Substitutions in a helical minibinder against an AbiEii/AbiGii family nucleotidyl transferase

The binder covered a mostly helical surface near the C-terminus of the target, an AbiEii/AbiGii toxin family nucleotidyl transferase from Actinomycetes. Exposed leucines lay there among charged and polar side chains, and the 63-residue minibinder met them with its first and second helices. Every structure described here, and every gain, loss or tie, was computed rather than measured.

Target sequence: MAGQTHAVDIGDDDLLPPWTTVFEVARAIDISDWVLVGGLMVQLHARRASIPPPRATKDLDLIADVQTNSSSFGSIGTALTSIGFEVAVPDAHTSPIYRFTRGEEQVDVMVADHLPSGMKPRLRARPAFAVDGGAQALNRRDTFVITSTSGTITIGAPDVLGALIGKGAAYIVDQRDRGRHVEDAALLLASIESVGDLNLTLNASDRKRLRALAFELDANLSPAWLSLAQRDSLRGQRNLALLTEAAKLTTRQR

Starting binder: DDDDEEVSEILKNQFDKWVSRFKRRVRAGEISEEQIEKYKDRFASFAEEYGIEFDEEEFEAAL

Predicted starting complex, target first:
């Protein structure tokens, strides 16, 4: 089934980074080559659902779709360089390359986990950074038509379950920012219009990632729910309950 | 109408699991008295919003 299309209005936010960066990248890189992930992806879902978006960061995180076009990682690197970004090249040839900077702006370009064994994208003789949950971000791609005062762009980003799976993956591995990932998950849950309409084709890794978030969000009545207005929090909690049943996110008591 | 009944049952069952887990943590000494009142209010708000029976007096007595 083809992904859904969403209309999102960001108003004047495209006058400053990171949205000015998103617009430049979207105009320089073919839509089929990448998806937006990370904090700006969460903002897209917040705006889609009319939930106040979290504070913007200057960071842009994307995943190159090297399975659709094997040169996507290199092509994105060239496009970023052509608009003034410089790549941070690690000293060791075994260290991953992913970070592009232009002044205070930062774009991280990653690739999916679980790429075919013969597919090893590289730049400057360094491997790409394979991000946990990246394959699901690409496999669950939706289309976002983003309107601003300076124009319209179209980009790919994961559907809400793909976003949640990615946050679960980040929660499991990222000891420093676990609270942020849980807060993002609460917002994403609140953004679900109907759990019954979700594509619940999930593998064991997907369920593990979702289960980790579900356990964290209901084990302590997590303070992450306080980051939302009460109406959004109650909706997110309802959606968590329904998703837990529909996706069989059975948890054992601690 | 059938969907509403099924949804209500799912929400009730999950709500009961959340309350049971909270009670166990209180008995384990992991929850302060200030937090007990705050979480009771959250349980009451959810129960009111989604039509779940929640007896605050019974809840407090079970702690």

Each design was made from the best sequence so far, called the parent sequence, and compared with it. Substitutions always refer to the binder.

1. Y39N+F43Y changed two aromatics on the second helix. Both had rested on the target's Leu221, and Tyr39 had also hydrogen-bonded to the backbone of Asn220. With this pair applied, predicted binding went down sharply. No reliable binding geometry emerged. A shorter side chain and an added hydroxyl may have spoiled the nonpolar cover over Leu221, though their effects could not be separated.

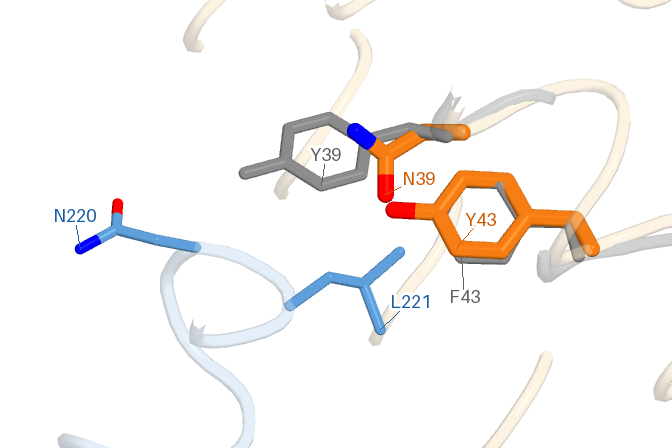
Y39N+F43Y beside target Asn220 and Leu221, with old side chains in gray, new ones in orange and target residues in blue. Only one of the repeated predictions is pictured each time, with dashes for its possible hydrogen bonds; only those that persist from model to model count as bonds in the text.

2. R21F replaced a first-helix arginine that formed a salt bridge with the target's Asp218 and lay against Ala219. One would have expected this variant to bind far more weakly than the parent sequence. The model could not place it with confidence. Phenylalanine offers neither charge nor a hydrogen bond, and probably suited this polar spot poorly.

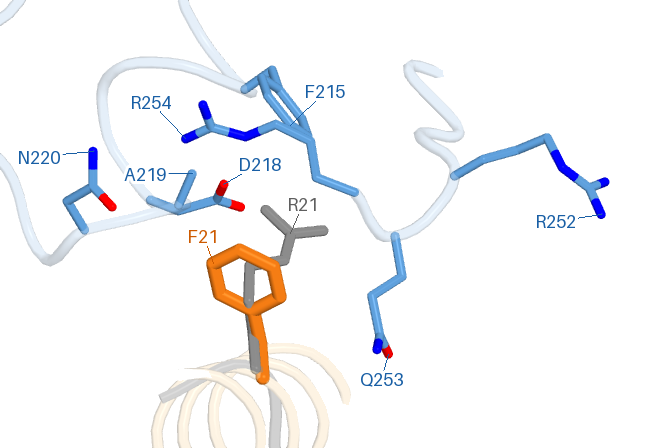
R21F near target Asp218, Ala219 and Asn220.

3. Y39V+F46D removed the tyrosine at target Asn220 and Leu221, together with a second-helix phenylalanine that lay across Leu234, Gln237 and Arg238. Modelled affinity fell steeply, and the binder's position became uncertain. Aspartate might in principle pair with Arg238, but losing two rings and putting a charge beside Leu234 plausibly cost much more.

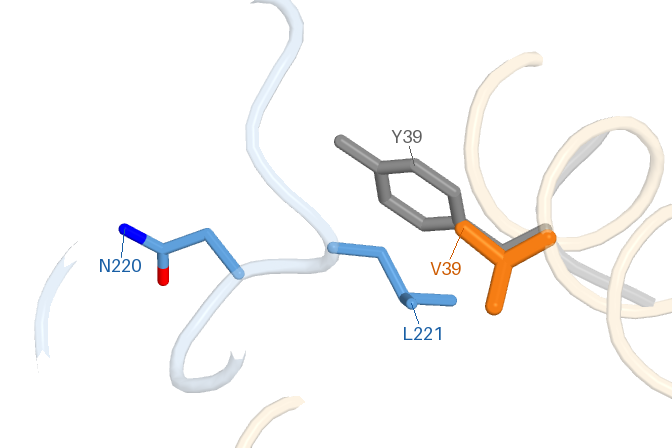
Y39V beside target Asn220 and Leu221.

4. L11N+R21H altered the first helix, where Leu11 sat against target Arg238 and Leu242 and Arg21 paired with Asp218. Upon these substitutions, the complex was predicted to form much less readily. There was no dependable structure to inspect. Asparagine is polar and histidine short and mostly neutral, so either the nonpolar contact or the ion pair could have suffered.

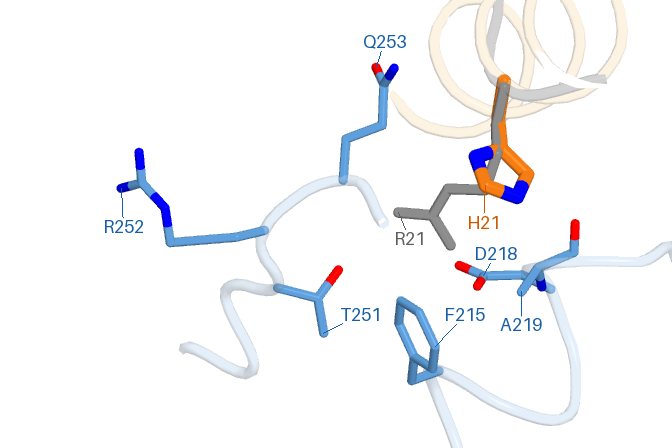
R21H near target Asp218 and Ala219.

5. L11Q+R25G changed the same leucine and, farther along the first helix, an arginine hydrogen-bonded to the target's Asn220. Computed affinity was greatly diminished versus the parent sequence, with no settled placement. Glutamine brought an amide to a nonpolar contact, while glycine removed a side chain and tends to loosen helices. Either could have been responsible.

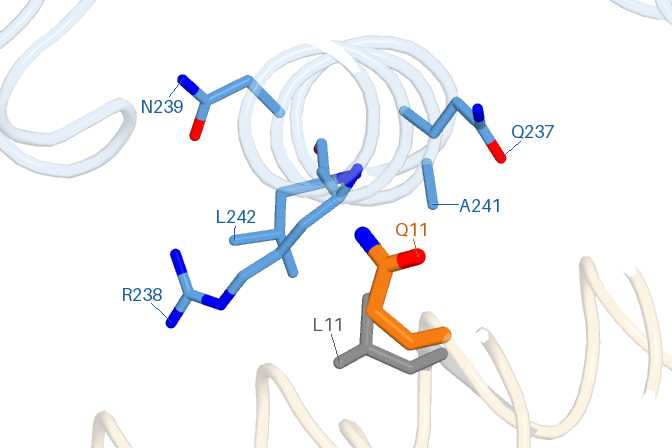
L11Q among target Arg238, Ala241 and Leu242.

6. K38R+Y39F exchanged a second-helix lysine that only grazed target Leu226 and took the hydroxyl off Tyr39, the partner of the Asn220 backbone. The predicted affinity trailed far behind that of the parent sequence, and the docking was unreliable. Both changes look conservative, but phenylalanine cannot donate tyrosine's hydrogen bond. That was a possible cause, although K38R was never tested alone.

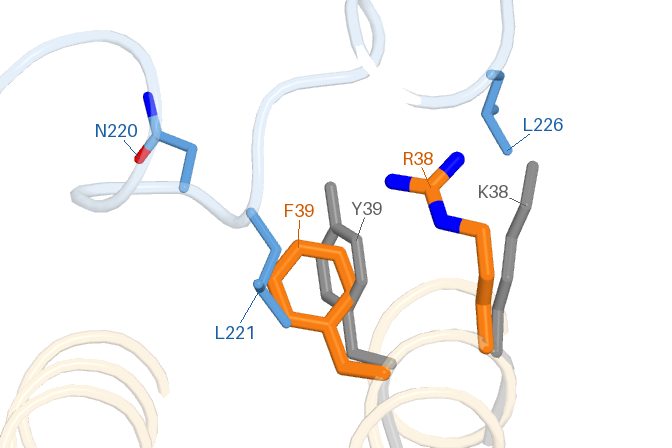
K38R+Y39F near target Asn220, Leu221 and Leu226.

7. W18N+R21Y replaced two first-helix partners of the target's Asp218: the salt-bridging arginine, and a tryptophan that hydrogen-bonded to it and packed against both it and Gln237. Predicted binding stayed about flat, and the parent sequence was kept. Asn18 made a hydrogen bond to target Arg254, while Tyr21 just brushed Asn220. The new bond may have compensated, but these sparse contacts hardly explained the tie. The Asp218 salt bridge was apparently dispensable in some settings.

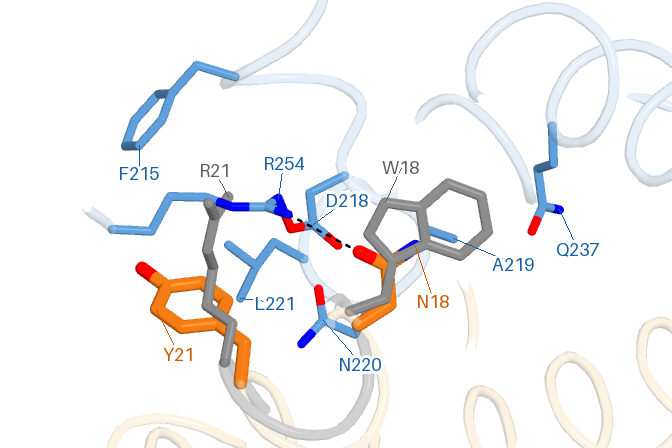
W18N+R21Y with target Asp218, Asn220, Gln237 and Arg254.

8. L11F enlarged the leucine lying against target Arg238 and Leu242. The variant was expected to bind much more weakly, and no convincing complex was obtained. Since phenylalanine is also hydrophobic, this single substitution suggested that shape mattered here as well as polarity, with a rigid ring perhaps too bulky for the space.

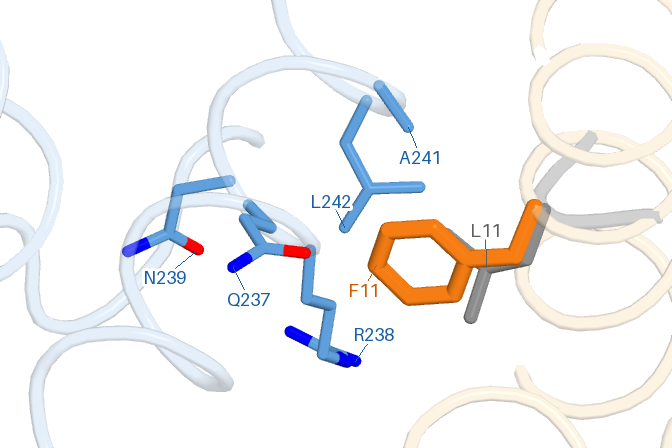
L11F among target Arg238, Ala241 and Leu242.

9. Q14H changed a first-helix glutamine that hydrogen-bonded to the target's Asp218 and touched Ala241. Modelled affinity rose markedly, and this design became the parent sequence. His14 packed against Ala241 and Thr244 and hydrogen-bonded to Glu245 instead. The compact ring seemed to fit this stretch of target helix better than the flexible amide had. Other contacts shifted too: the binder's Tyr39 now bonded to the backbone of Leu221, and its Arg25 kept only a glancing contact with Asn220.

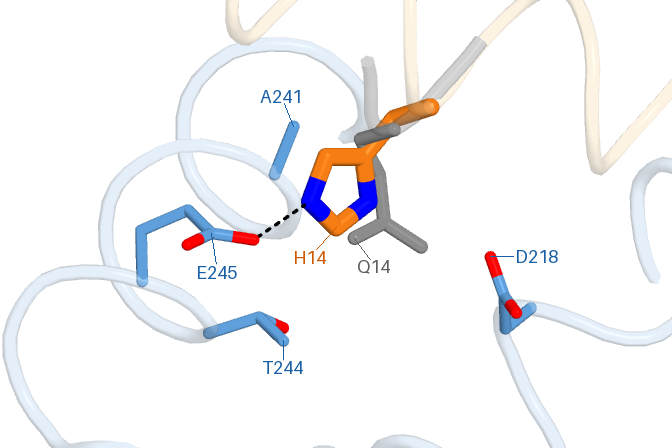
Q14H with target Asp218, Ala241, Thr244 and Glu245.

10. I10F+Y39F altered a first-helix isoleucine nestled against target Ala241, Leu242 and Glu245, and the tyrosine bound to Leu221. The complex was predicted to form far less readily, and its arrangement was left unresolved. Phe10 may have crowded its site. Y39F had now appeared in two large losses, which cast suspicion on the missing hydrogen-bond donor without isolating it.

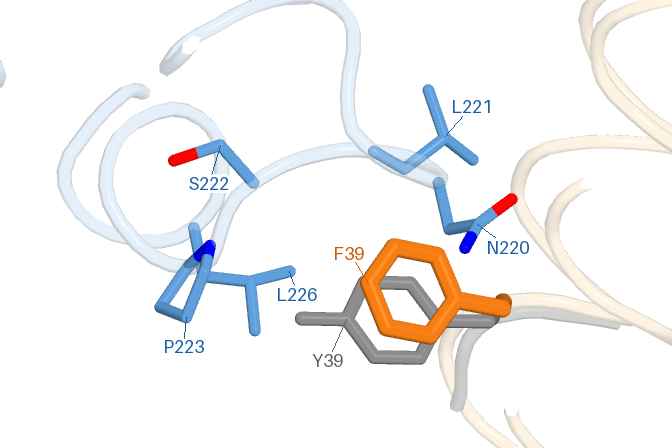
Y39F near target Asn220, Leu221 and Leu226.

11. R25N shortened the arginine that by now scarcely reached the target's Asn220. Computed affinity dropped far below that of the parent sequence. Asn25 made only faint contact with Ala219 and Asn220, so the contacts did not account for a loss this large. The positive charge, or asparagine's poorer fit to a helix, may have mattered.

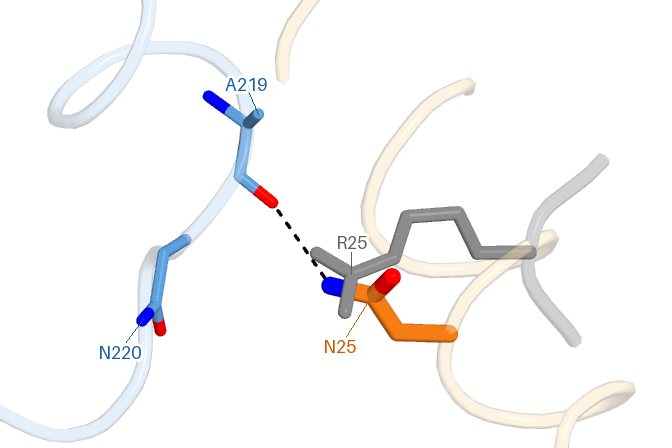
R25N beside target Ala219 and Asn220.

12. V7Q+I10R replaced two branched first-helix residues that both leaned on target Leu242, with Ile10 also touching Ala241 and Glu245. The predicted affinity fell well short of the parent's, and no trustworthy binding mode appeared. Arginine could conceivably have reached Glu245, but the pair probably stripped Leu242 of its hydrophobic cover.

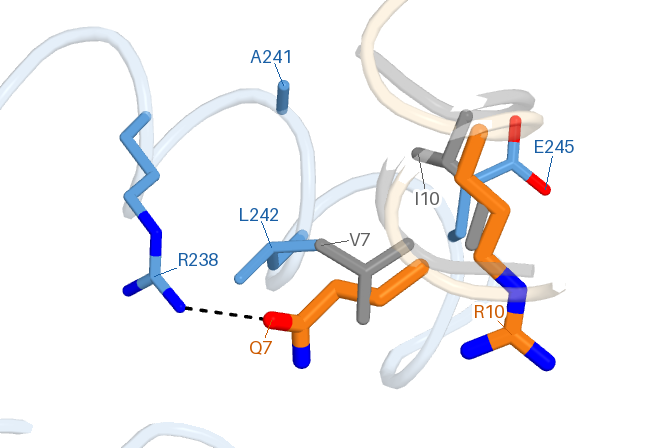
V7Q+I10R with target Arg238, Ala241, Leu242 and Glu245.

13. R25Y+S45A changed the arginine at the fringe of target Asn220 and a second-helix serine that hydrogen-bonded to Gln230 and touched Leu234. With both applied, predicted binding went down. Yet Tyr25 packed along Ala219, Asn220 and Leu221, hydrogen-bonding to Asn220 and the Ala219 backbone, while Ala45 kept only the Leu234 contact. The lost charge or the lost Gln230 bond may have outweighed these additions.

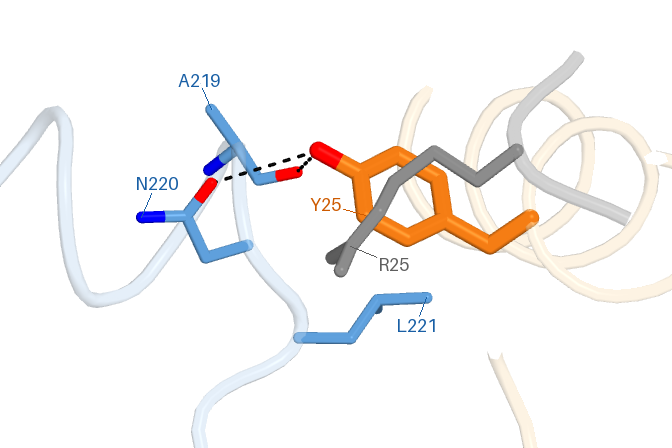
R25Y beside target Ala219, Asn220 and Leu221.

14. R21H, this time alone, replaced the arginine paired with the target's Asp218. One would have expected much weaker binding than from the parent sequence. His21 settled against Ala219 and Leu221 and made no salt bridge. As with R21F, giving up the ion pair was likely costly when nothing else compensated, as Asn18 may have done in design 7.

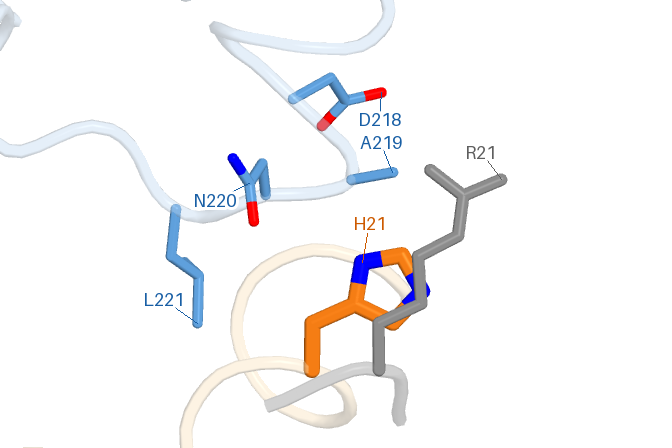
R21H with target Asp218, Ala219, Asn220 and Leu221.

15. L11I+F46L modified the binder on either side of target Arg238, where Leu11 also met Leu242 and Phe46 met Leu234 and Gln237. Modelled affinity fell heavily, and the binder could not be confidently positioned. Both replacements were hydrophobic, so shape was the likelier problem: isoleucine branches nearer the backbone, and leucine lacks a broad, flat face.

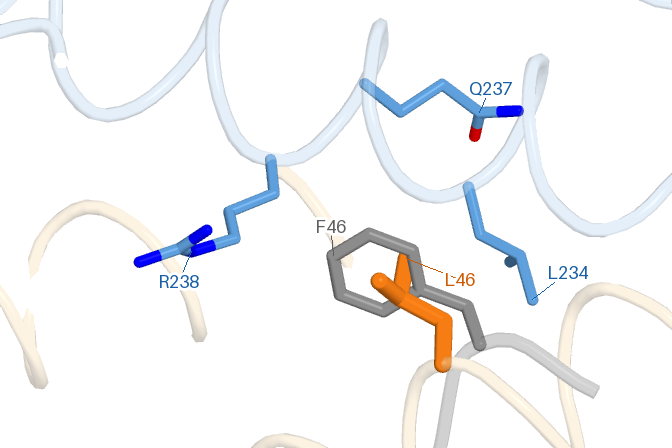
F46L against target Leu234, Gln237 and Arg238.

16. Y50F removed the hydroxyl from a second-helix tyrosine that hydrogen-bonded to the backbone of target Leu234 and packed against Leu234 and Arg238. The complex was predicted to form less readily. Phe50 kept both packing contacts and lost the hydrogen bond, which pointed fairly directly to a contribution from the hydroxyl.

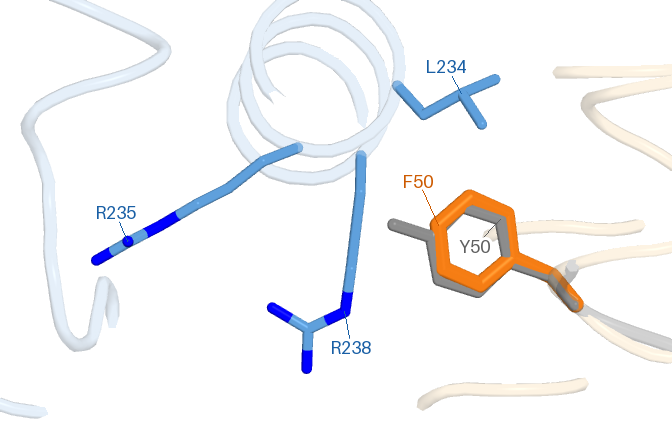
Y50F beside target Leu234, Arg235 and Arg238.

17. H14A+Y39W trimmed the histidine at target Ala241, Thr244 and Glu245 and enlarged the tyrosine that packed against Leu221 and bonded to its backbone. Computed affinity improved greatly, and this became the parent sequence. Trp39 spread over Leu221, Trp225, Leu226 and Gln237, and the binder's Gln35 came to rest on Leu226. Ala14 hardly reached Ala241, and the salt bridge from Arg21 to Asp218 disappeared. The indole's wider nonpolar footprint plausibly outweighed the lost hydrogen bonds, although alanine's preference for helices could also have helped and neither substitution was tested alone.

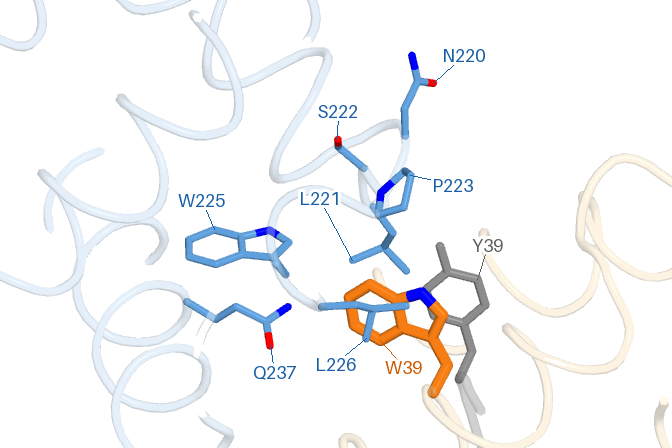
Y39W with target Leu221, Trp225, Leu226 and Gln237.

18. D2F+R25K changed an aspartate in the N-terminal loop, which had no lasting contact with the target, and the arginine now hydrogen-bonded to the Asn220 backbone. The predicted affinity exceeded that of the parent sequence, and both substitutions were kept. Phe2 lay on target Glu245 and Ala246, while Lys25 preserved the backbone bond and packed against Asn220. The binder's Phe22 and Phe43 lost touch with Leu221. Extending the interface and removing a negative charge near Glu245 may have helped, though the lysine could share the credit.

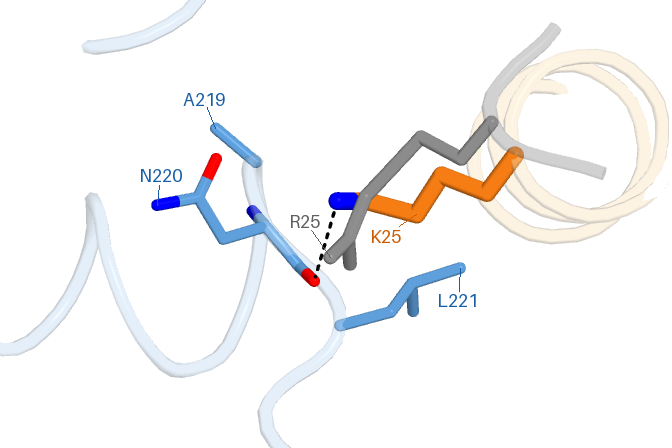
R25K beside target Ala219, Asn220 and Leu221.

Design 18 was the best overall, differing from the start by D2F+Q14A+R25K+Y39W. It was predicted to bind far better than the starting binder, through a confidently modelled interface in which Arg21 again formed its salt bridge with the target's Asp218.

Final binder: DFDDEEVSEILKNAFDKWVSRFKRKVRAGEISEEQIEKWKDRFASFAEEYGIEFDEEEFEAAL

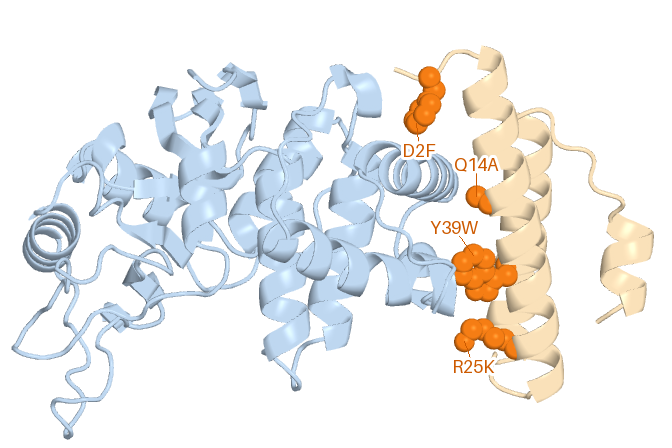
The final complex, with the target in pale blue, the binder in pale orange and side chains that differ from the start as orange spheres.

The predictions favored a binder that covered the target's exposed leucines with well-fitted hydrophobic side chains. Around target Leu242 and Arg238, that meant the binder's Val7, Ile10 and especially Leu11. Over Leu234 it meant Phe46 and Tyr50, the latter with its hydroxyl. At Leu221, Trp225 and Leu226 it meant a large aromatic at binder position 39, with tryptophan in the best designs. Phe2 extended the cover to Ala246. Much of this evidence came from paired substitutions.

At the polar edge, the predictions favored Arg21 beside target Asp218 and a long, positive side chain at binder position 25 near Asn220. The binder's Trp18 also engaged Asp218, though it could be exchanged together with Arg21 at little predicted cost. Ser45 bonded to target Gln230, as the untested Arg42 did to Ser233 and nearby backbone. At binder position 14, histidine outperformed glutamine, and alanine served alongside Trp39.

The predictions argued against polar or charged residues in the hydrophobic patches, a phenylalanine at position 11, smaller side chains at 39 or 46, and removing the charge at 21 or 25 on its own.